Side-chain swaps in a minibinder against a SocA-like Panacea domain protein

The most distinctive residue of this site is an aspartate on a target helix, crowded by acidic side chains of the starting binder. Arginines lie farther along that helix, and leucines, alanines and an isoleucine provide nonpolar surface nearby. The target is an antitoxin SocA-like Panacea domain-containing protein from Pseudomonadota, and the binder was a helical design of 79 residues.

Target sequence: MSNKAQDVALYISNHFHYVWESLGFFDLQRLLYLAQGWHLATGKGPLFSDSIGAHRTAPLVIAVKGVVPLQEMLPHPELTPEAEAFLDSFCTTYGIADARAVKEQVDRSDGAWRLTQAIAGEGATVSHDLMRATFRLMLLDHAETSRRMRETQIAAQVMRAEGSNVVAFRLG

Starting binder: MSEIDWRKIALEVLDALLSGSPDSLEAYVALALIKLRKQGTPRAIAAAALIRLMYEKYERGEKIDESEVEEFRSLVKED

The two are predicted to dock like this:
């Protein structure tokens, strides 16, 4: 069903041990927040059962005691196969970003933890529904931008290639 | 003129989503999103995110959760 945030944190820490120069406590917390939010956006429900609080410095999963990256891999986390597949893709995606880019994405003023903090105060639980909704919006904005770029490029190519062969298309 | 009419529009869109009213629902959602973004407060931004999620679920034929409705109403009712 749902996983424990500590096991998700171990999986993330084991991956980022080899990818980033260092993984700080708040960097790990931001990655946990992003993993939960993107998983909720898939429609499959929460990745982990532990709650996220809207704290001053970052969204914080209190249940996760500091996980310190080691030179060797930490004990194997107990995750569902679906969670492992999701996290493999998630870690690959964020592994090519740096910690600043992750922080900027998490700190958006229209993001779930910032909104929760502003509305309900420091430490308030960030609801799954708000996380799902705000992360879905980020998906839609990204797809819309890409679609507009492709449409503009295609239109330019059609206009150059066909010259005057646009009569039927212009009626629409 | 620019009163708190965004709450009225937001609640009207919610009612339309829950009743399954097909006519002009896309336009009502678009208007609500414009008004909520113009208002720009944290409550309005959160409400905009939830209304978009609920509309996506409506379009896919998915059930809108009672928790989503309750959270939306809470955001809209308080100043």
């Amino acid at each position: 069903m749902s996983n424990k945030a500590q096991d998700v944190a171990l999986y993330i820490s084991n991956h980022f041990h080899y990818v980033w120069e260092s993984l700080g406590f708040f960097d790990l917390q931001r990655l946990l927040y992003l993993a939960q939010g993107w998983h909720l956006a898939t429609g499959k429900g929460p990745l982990f059962s532990d709650s996220i609080g809207a704290h001053r410095t970052a969204p914080l999963v209190i249940a996760v005691k500091g996980v310190v990256p080691l030179q060797e891999m930490l004990p194997h986390p107990e995750l569902t196969p679906e969670a492992e597949a999701f996290l493999d893709s998630f870690c690959t995606t964020y592994g090519i970003a740096d910690a600043r880019a992750v922080k900027e994405q998490v700190d958006r003023s229209d993001g779930a933890w910032r909104l929760t903090q502003a509305i309900a105060g420091e430490g308030a639980t960030v609801s799954h529904d708000l996380m799902r909704a705000t992360f879905r919006l980020m998906l839609l904005d990204h797809a819309e931008t890409s679609r507009r770029m492709r449409e503009t490029q295609i239109a330019a190519q059609v206009m150059r290639a066909e010259g005057s062969n646009v009569v039927a298309f212009r009626l629409g | 003129m620019s009163e708190i009419d965004w709450r009225k529009i937001a609640l009207e869109v919610l009612d339309a989503l829950l009743s399954g009213s097909p006519d002009s629902l896309e336009a009502y959602v678009a208007l609500a999103l414009i008004k909520l973004r113009k208002q720009g407060t944290p409550r309005a931004i959160a409400a905009a995110a939830l209304i978009r999620l609920m509309y996506e679920k409506y379009e896919r034929g998915e059930k809108i959760d009672e928790s989503e409705v309750e959270e939306f109403r809470s955001l809209v009712k308080e100043d």

Every structure and every change in binding described here was computed, and none was checked by measurement.

At the start, binder helix 3 lay across the target's L115, A118, I119, A133 and L137, while helix 4 met the aspartate, D129. Each variant was made from the best design so far, called the parent, and compared with it. Swapped residues always belong to the binder, and the partners they touch belong to the target.

Variant 1. L53Y and E68A changed helices 3 and 4. L53 had packed against R132 and A133, while E68 had formed a salt bridge with R132 but pressed against the like-charged D129. The pair was a predicted improvement on the starting design and became the parent. Y53 kept the leucine's partners, and A68 lay against D129 with a backbone hydrogen bond to it. The binder's D65 took over the bridge to R132, and its R37 gained bridges to the target's E144 and E151. Relief of charge repulsion at D129 was a plausible reason, although neither swap was tested alone.

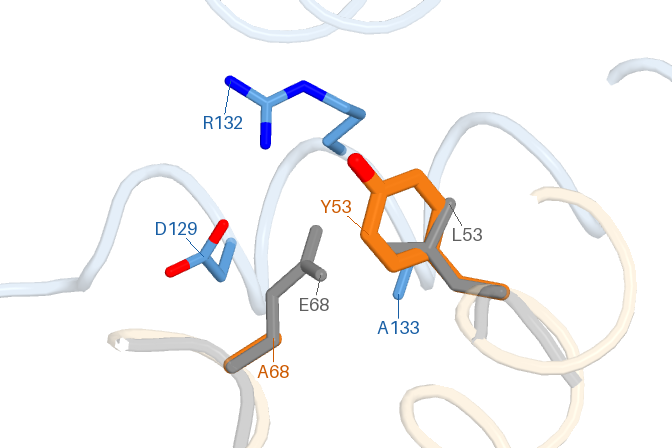
L53Y and E68A near target D129, R132 and A133, with the designs superimposed, old side chains gray, new ones orange and target residues blue. The close-ups each come from a single predicted structure, whose polar contacts are dashed; the text follows the consensus of the predictions, so the two can differ.

Variant 2. E26Y and R37K fell in helix 2, and R43M in helix 3. E26 had paired with R150 and rested on I154, R37 had bridged to E144 and E151 near the like-charged R148, and R43 had packed against I119. The variant was predicted to bind far less strongly than the parent. No reliable binding pose emerged, so its contacts could not be read. Tyrosine removed a charge and lysine shortened one's reach, either of which could have disturbed the pairing, but methionine was equally suspect.

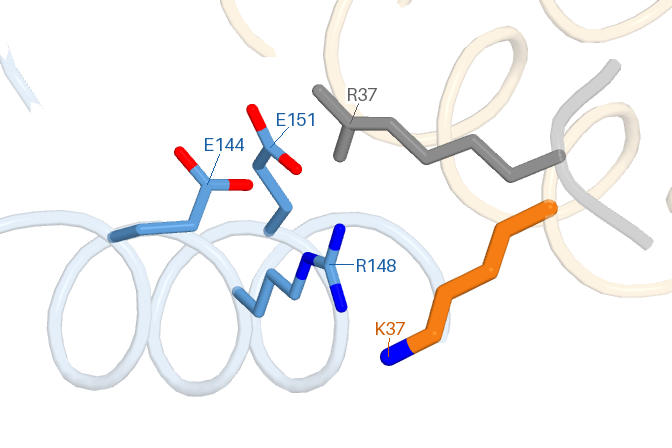
R37K near target E144, R148 and E151, with the designs superimposed.

Variant 3. V13Y and R43F introduced aromatic rings into helices 1 and 3. V13 had only grazed F169, and R43 had lain against I119. In the computational screen, the swaps were predicted to weaken binding greatly. The model could not place this binder with confidence. A rigid ring may have suited I119 less well than arginine's flexible stem, or tyrosine may have crowded helix 1.

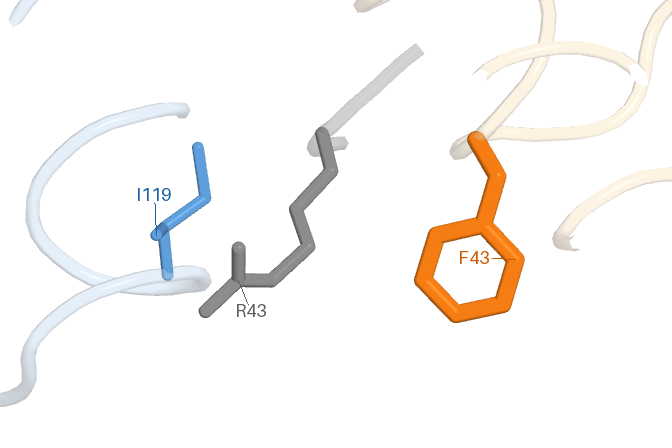
R43F near target I119, with the designs superimposed.

Variant 4. E71N and L75M both altered helix 4. E71 had hydrogen-bonded to S127 despite lying close to D129, and L75 had packed on I119. The model estimated that the pair sharply diminished binding, and it found no dependable pose. Asparagine removed a repulsive charge but may have been too short to reach S127, while methionine may have fitted I119 more loosely than leucine.

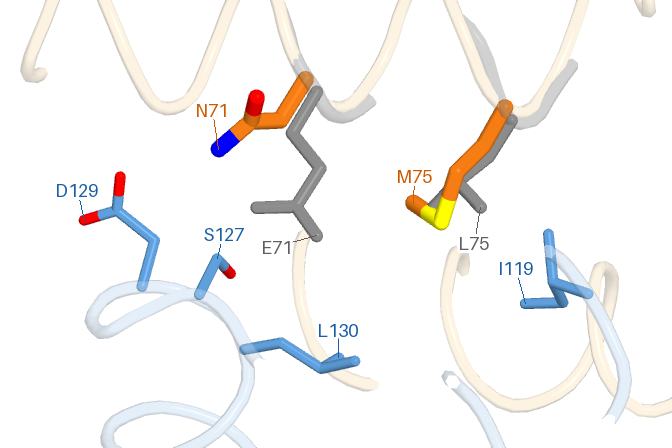
E71N and L75M near target I119, S127, D129 and L130, with the designs superimposed.

Variant 5. I34V and R37E changed helix 2, and R52K changed helix 3. I34 had touched T152, R37 had paired with E144 and E151, and R52 had packed against L137 and the like-charged R147. Predicted affinity was greatly reduced, and the binder's position became uncertain. Putting glutamate where arginine had faced acidic partners was the most obvious liability, though the two conservative swaps could also have contributed.

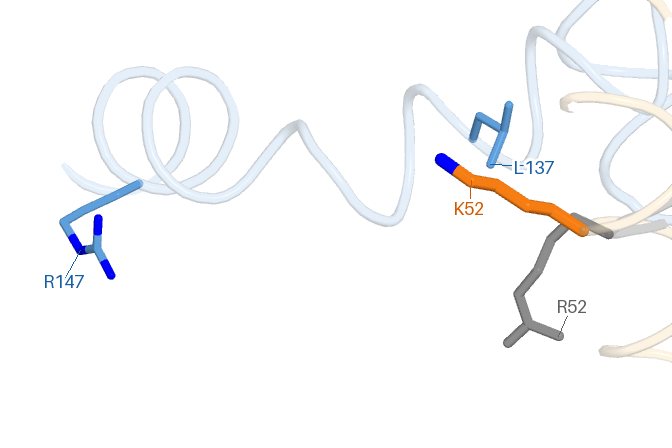
R52K near target L137 and R147.

Variant 6. A27L enlarged a helix 2 residue that had brushed I154 and V158, and R43V shortened the helix 3 residue resting on I119. According to the prediction, the swaps made the binder far worse at holding the target. No trustworthy complex was obtained. Valine has little reach and is a poor helix former, which may have mattered, but its effect could not be separated from the added bulk of leucine.

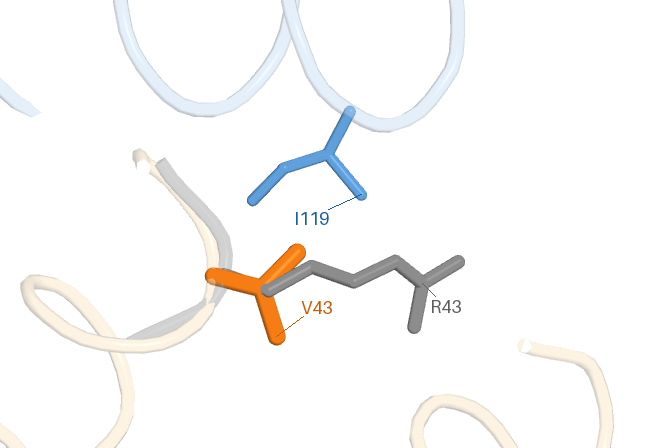
R43V near target I119, with the designs superimposed.

Variant 7. I4E and A16K added charges to helix 1, and L33V trimmed helix 2. I4 and A16 had made no lasting target contact, and L33 had only skimmed E151. The result was a large predicted improvement, and this variant became the parent. None of the new side chains held a steady contact, but the pose shifted. The binder's R37 left E144 to pack on L137 and bridge to D141, and its A49 gained T134. Binder E26 lost R150, and binder A30 lost E151. The swaps probably acted indirectly, by reseating the binder, and the contacts did not reveal which was responsible.

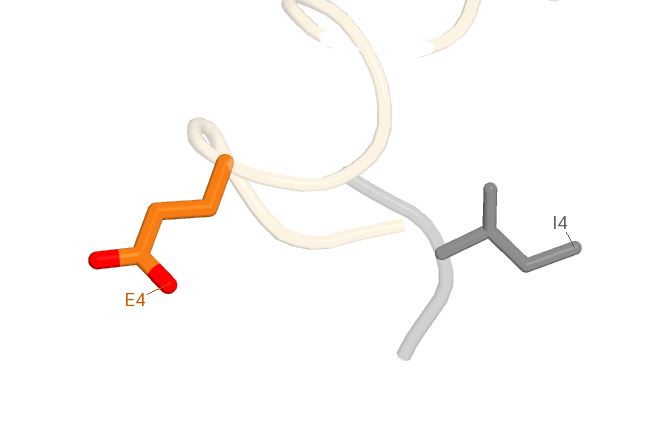
I4E with the designs superimposed and no target residue close enough to draw.

Variant 8. P42L and L50Y changed helix 3, and E71A changed helix 4. P42 had packed on A118 and I119, L50 had sat against D129, L130 and A133, and E71 had hydrogen-bonded to S127. The variant was predicted to bind much less strongly than the parent, with no credible pose. Larger side chains may have overfilled the closely packed sites, and alanine could not supply the side-chain bond to S127.

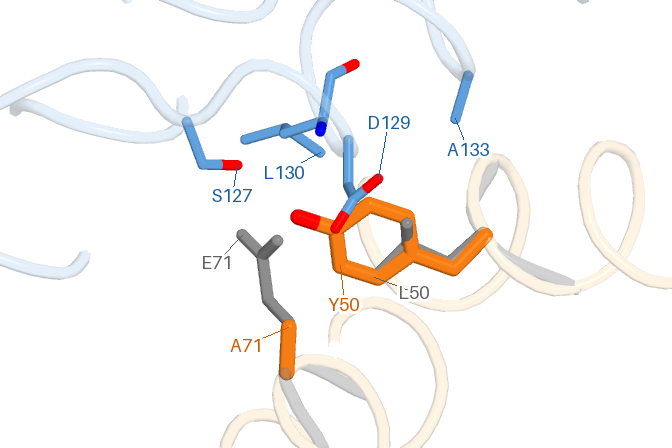
L50Y and E71A near target S127, D129, L130 and A133, with the designs superimposed.

Variant 9. A49S in helix 3 came with E71D and L75M in helix 4. A49 had nestled against A133 and T134, E71 had bonded to S127, and L75 had touched I119. The screen predicted that these swaps would weaken binding severely, and the pose was unresolved. Aspartate kept the negative charge near D129 with less reach toward S127, and serine put a hydroxyl into a tight spot. Either could have hurt, as could the methionine.

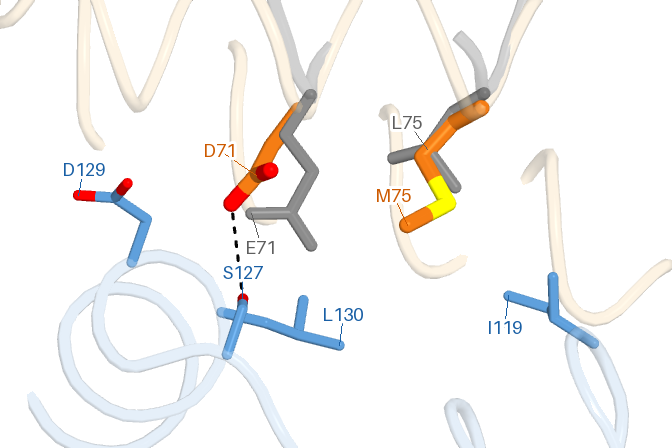
E71D and L75M near target I119, S127, D129 and L130.

Variant 10. S24N lay in a loop, L31Y in helix 2 and R52Y in helix 3. Only R52 had made steady target contact, packing on L137 and L140. The model estimated that the swaps diminished binding. The pose moved: Y31 reached A156 and R160, the binder's Y28 reached M159, and N24 remained free. Y52 kept only L137, and the binder's R37 lost both L137 and D141. The new peripheral packing apparently did not repay the losses at the main site.

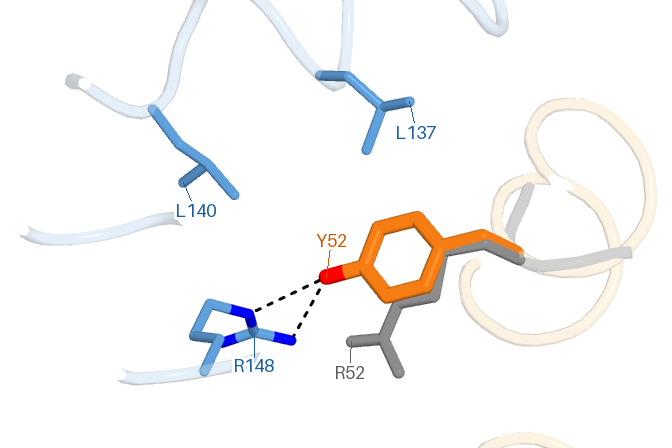
R52Y near target L137, L140 and R148, with the designs superimposed.

Variant 11. A49E and E56R changed helix 3, and E71Y changed helix 4. A49 had packed on A133 and T134, E56 had bridged to R136, and E71 had bonded to S127. Predicted affinity fell steeply. E49 only grazed T134 and L137, R56 turned to L140 and D141, and Y71 lay on S127, D129 and L130 without the hydrogen bond. Binder R52 also paired with D141 and binder Y53 gained R136, but R37 lost L137 and D141, and I45 lost D110. A large, charged residue at the snug alanine position may have pushed helix 3 out of place.

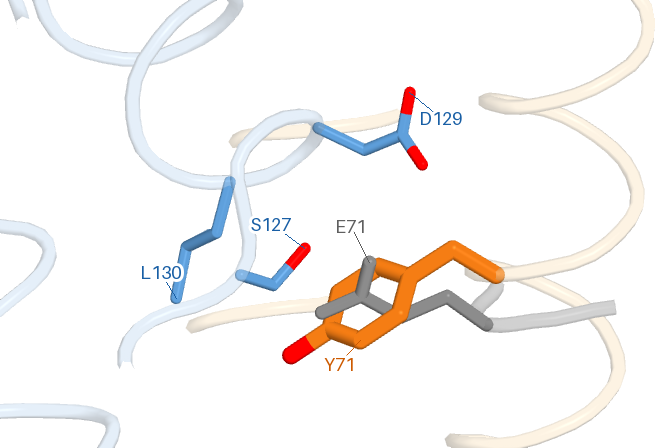
E71Y near target S127, D129 and L130.

Variant 12. Y28D replaced a helix 2 residue with no steady target contact, and R52Y replaced the arginine lying on L137 and L140. According to the prediction, the pair made the binder worse at holding the target. D28 made no lasting contact and Y52 kept the arginine's partners, but the binder's R37 came away from L137. The ring may have competed with R37 for that leucine.

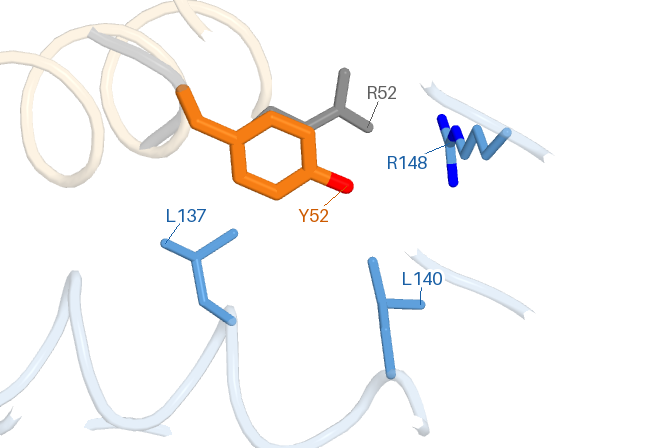
R52Y near target L137, L140 and R148, with the designs superimposed.

Variant 13. R52Y and K57V both lay in helix 3, where R52 had touched L137 and L140 and K57 had held no steady partner. Predicted binding showed essentially no change, and the parent stayed. Y52 packed on the same leucines, and V57 remained clear of the target. The binder's R37 lost L137 and D141, and its A68 lost packing on D129. The contacts did not explain why these losses cost so little.

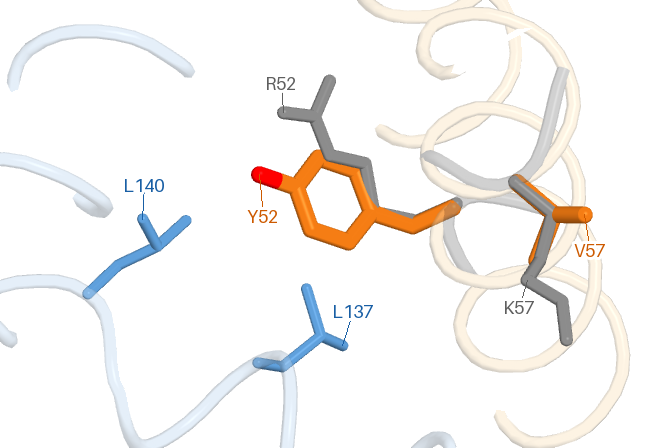
R52Y and K57V near target L137 and L140, with the designs superimposed.

Variant 14. Y28D in helix 2 came with I45L and K57V in helix 3. I45 had packed on D110 and L115, while the other positions had no regular partners. The variant was predicted to bind more strongly than the parent and replaced it. L45 kept the same partners, and D28 and V57 stayed out of contact. Leucine may have fitted better or stabilized the helix, but the contacts showed no cause and I45L was never tried alone.

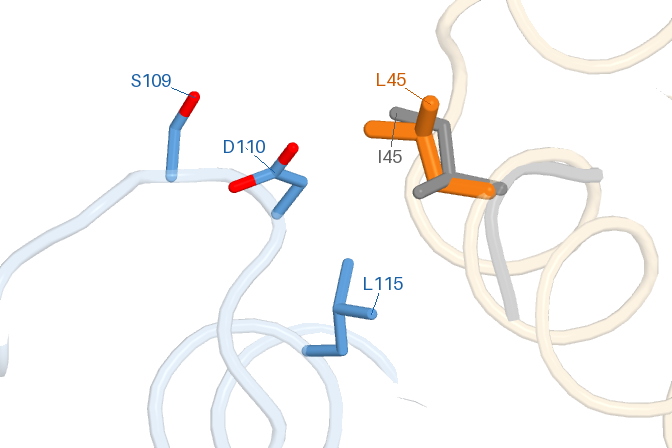
I45L near target S109, D110 and L115.

Variant 15. P42F and R43L changed helix 3, and E71A changed helix 4. P42 had rested on A118 and I119, R43 on I119, and E71 had bonded to S127. The screen predicted that the swaps would weaken binding heavily, and no convincing pose remained. As in earlier variants at these positions, altered packing around I119 or loss of the S127 bond could have been responsible.

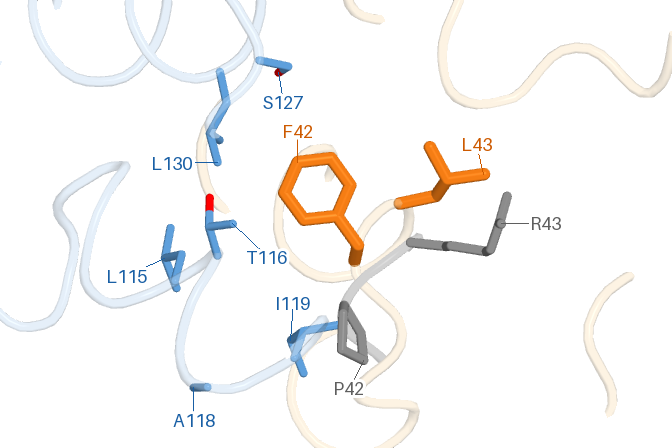
P42F and R43L near target L115, A118, I119 and L130.

Variant 16. A27E in helix 2 and T41S in a loop replaced residues that had no steady target contact in the parent. The model estimated that they did not appreciably change binding, so the parent was kept. Neither new residue engaged the target, which suggested that both positions had some freedom in this pose.

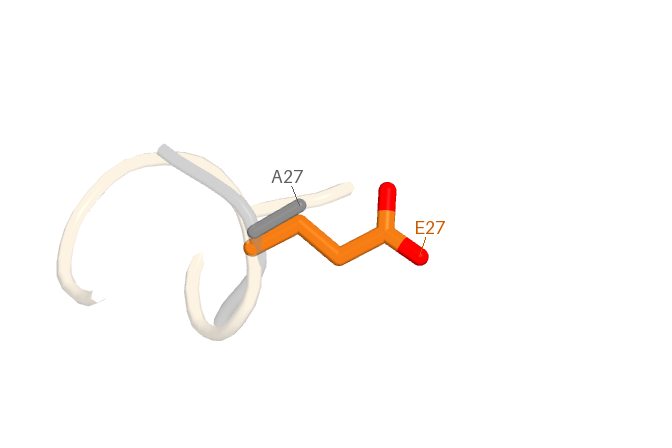
A27E, with no target residue close enough to draw.

Variant 17. I51L and R52Y changed neighbors in helix 3. I51 had made no lasting target contact, and R52 now packed only on L140. Predicted affinity was reduced. L51 stayed clear of the target and Y52 covered L137 and L140, while the binder's R37 lost L137 and D141. R37 had left L137 in every variant carrying R52Y, which supported competition between them, although the predicted cost ranged from negligible to clear.

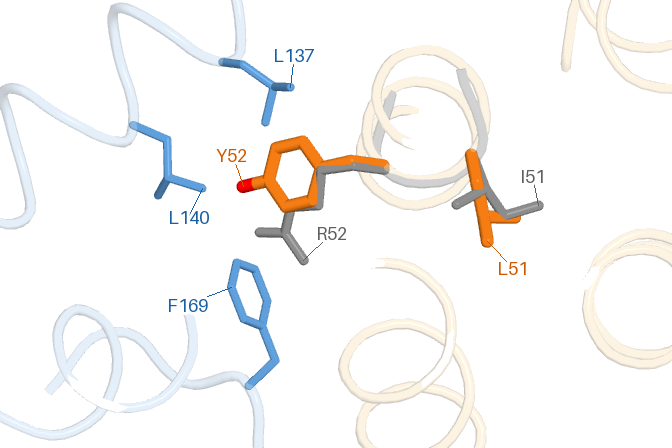
R52Y and I51L near target L137, L140 and F169, with the designs superimposed.

The best design was variant 14, carrying I4E, A16K, Y28D, L33V, I45L, L53Y, K57V and E68A. It had a confidently modelled interface and was predicted to bind far better than the starting design.

Final binder: MSEEDWRKIALEVLDKLLSGSPDSLEADVALAVIKLRKQGTPRALAAAALIRYMYEVYERGEKIDESAVEEFRSLVKED

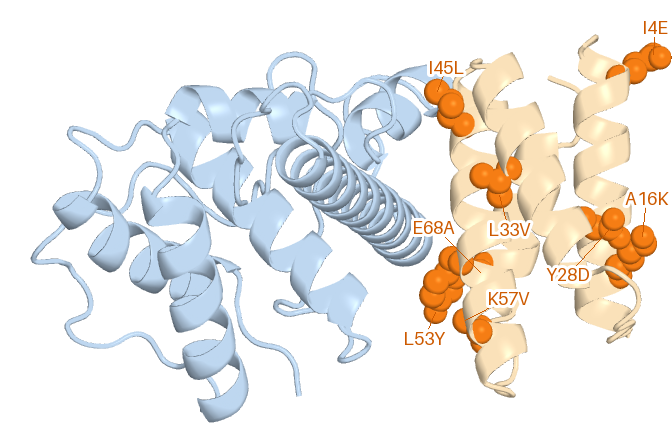
The whole final complex, with the target pale blue, the binder pale orange and side chains that differ from the start as orange spheres.

The predictions favored a closely fitted helix 3: binder P42 on target A118 and I119, leucine at 45 on D110 and L115, a small alanine at 49 against A133 and T134, L50 against L130 and A133, and tyrosine at 53 over R132 and A133. Binder R43 and L75 completed the packing around I119. Around this core, they favored binder R37 lying on L137 and pairing with D141, R52 on L140, E56 pairing with R136, and D65 with R132. At the target's D129, the preferred arrangement was a hydrogen bond from binder S67 and a small, uncharged residue at 68. Glutamate remained favored at 71, probably for its reach to S127, despite the nearby like charge.

The predictions argued against replacing binder R43 or E71, enlarging positions 42, 49 or 50, and reversing the charge at 37 or 56. Tyrosine at 52 brought no predicted gain. Because swaps always came in groups, these cautions were inferences rather than single-residue effects. The largest predicted gain came from positions with little or no target contact, accompanied by a shift that seated binder R37 on L137 and D141.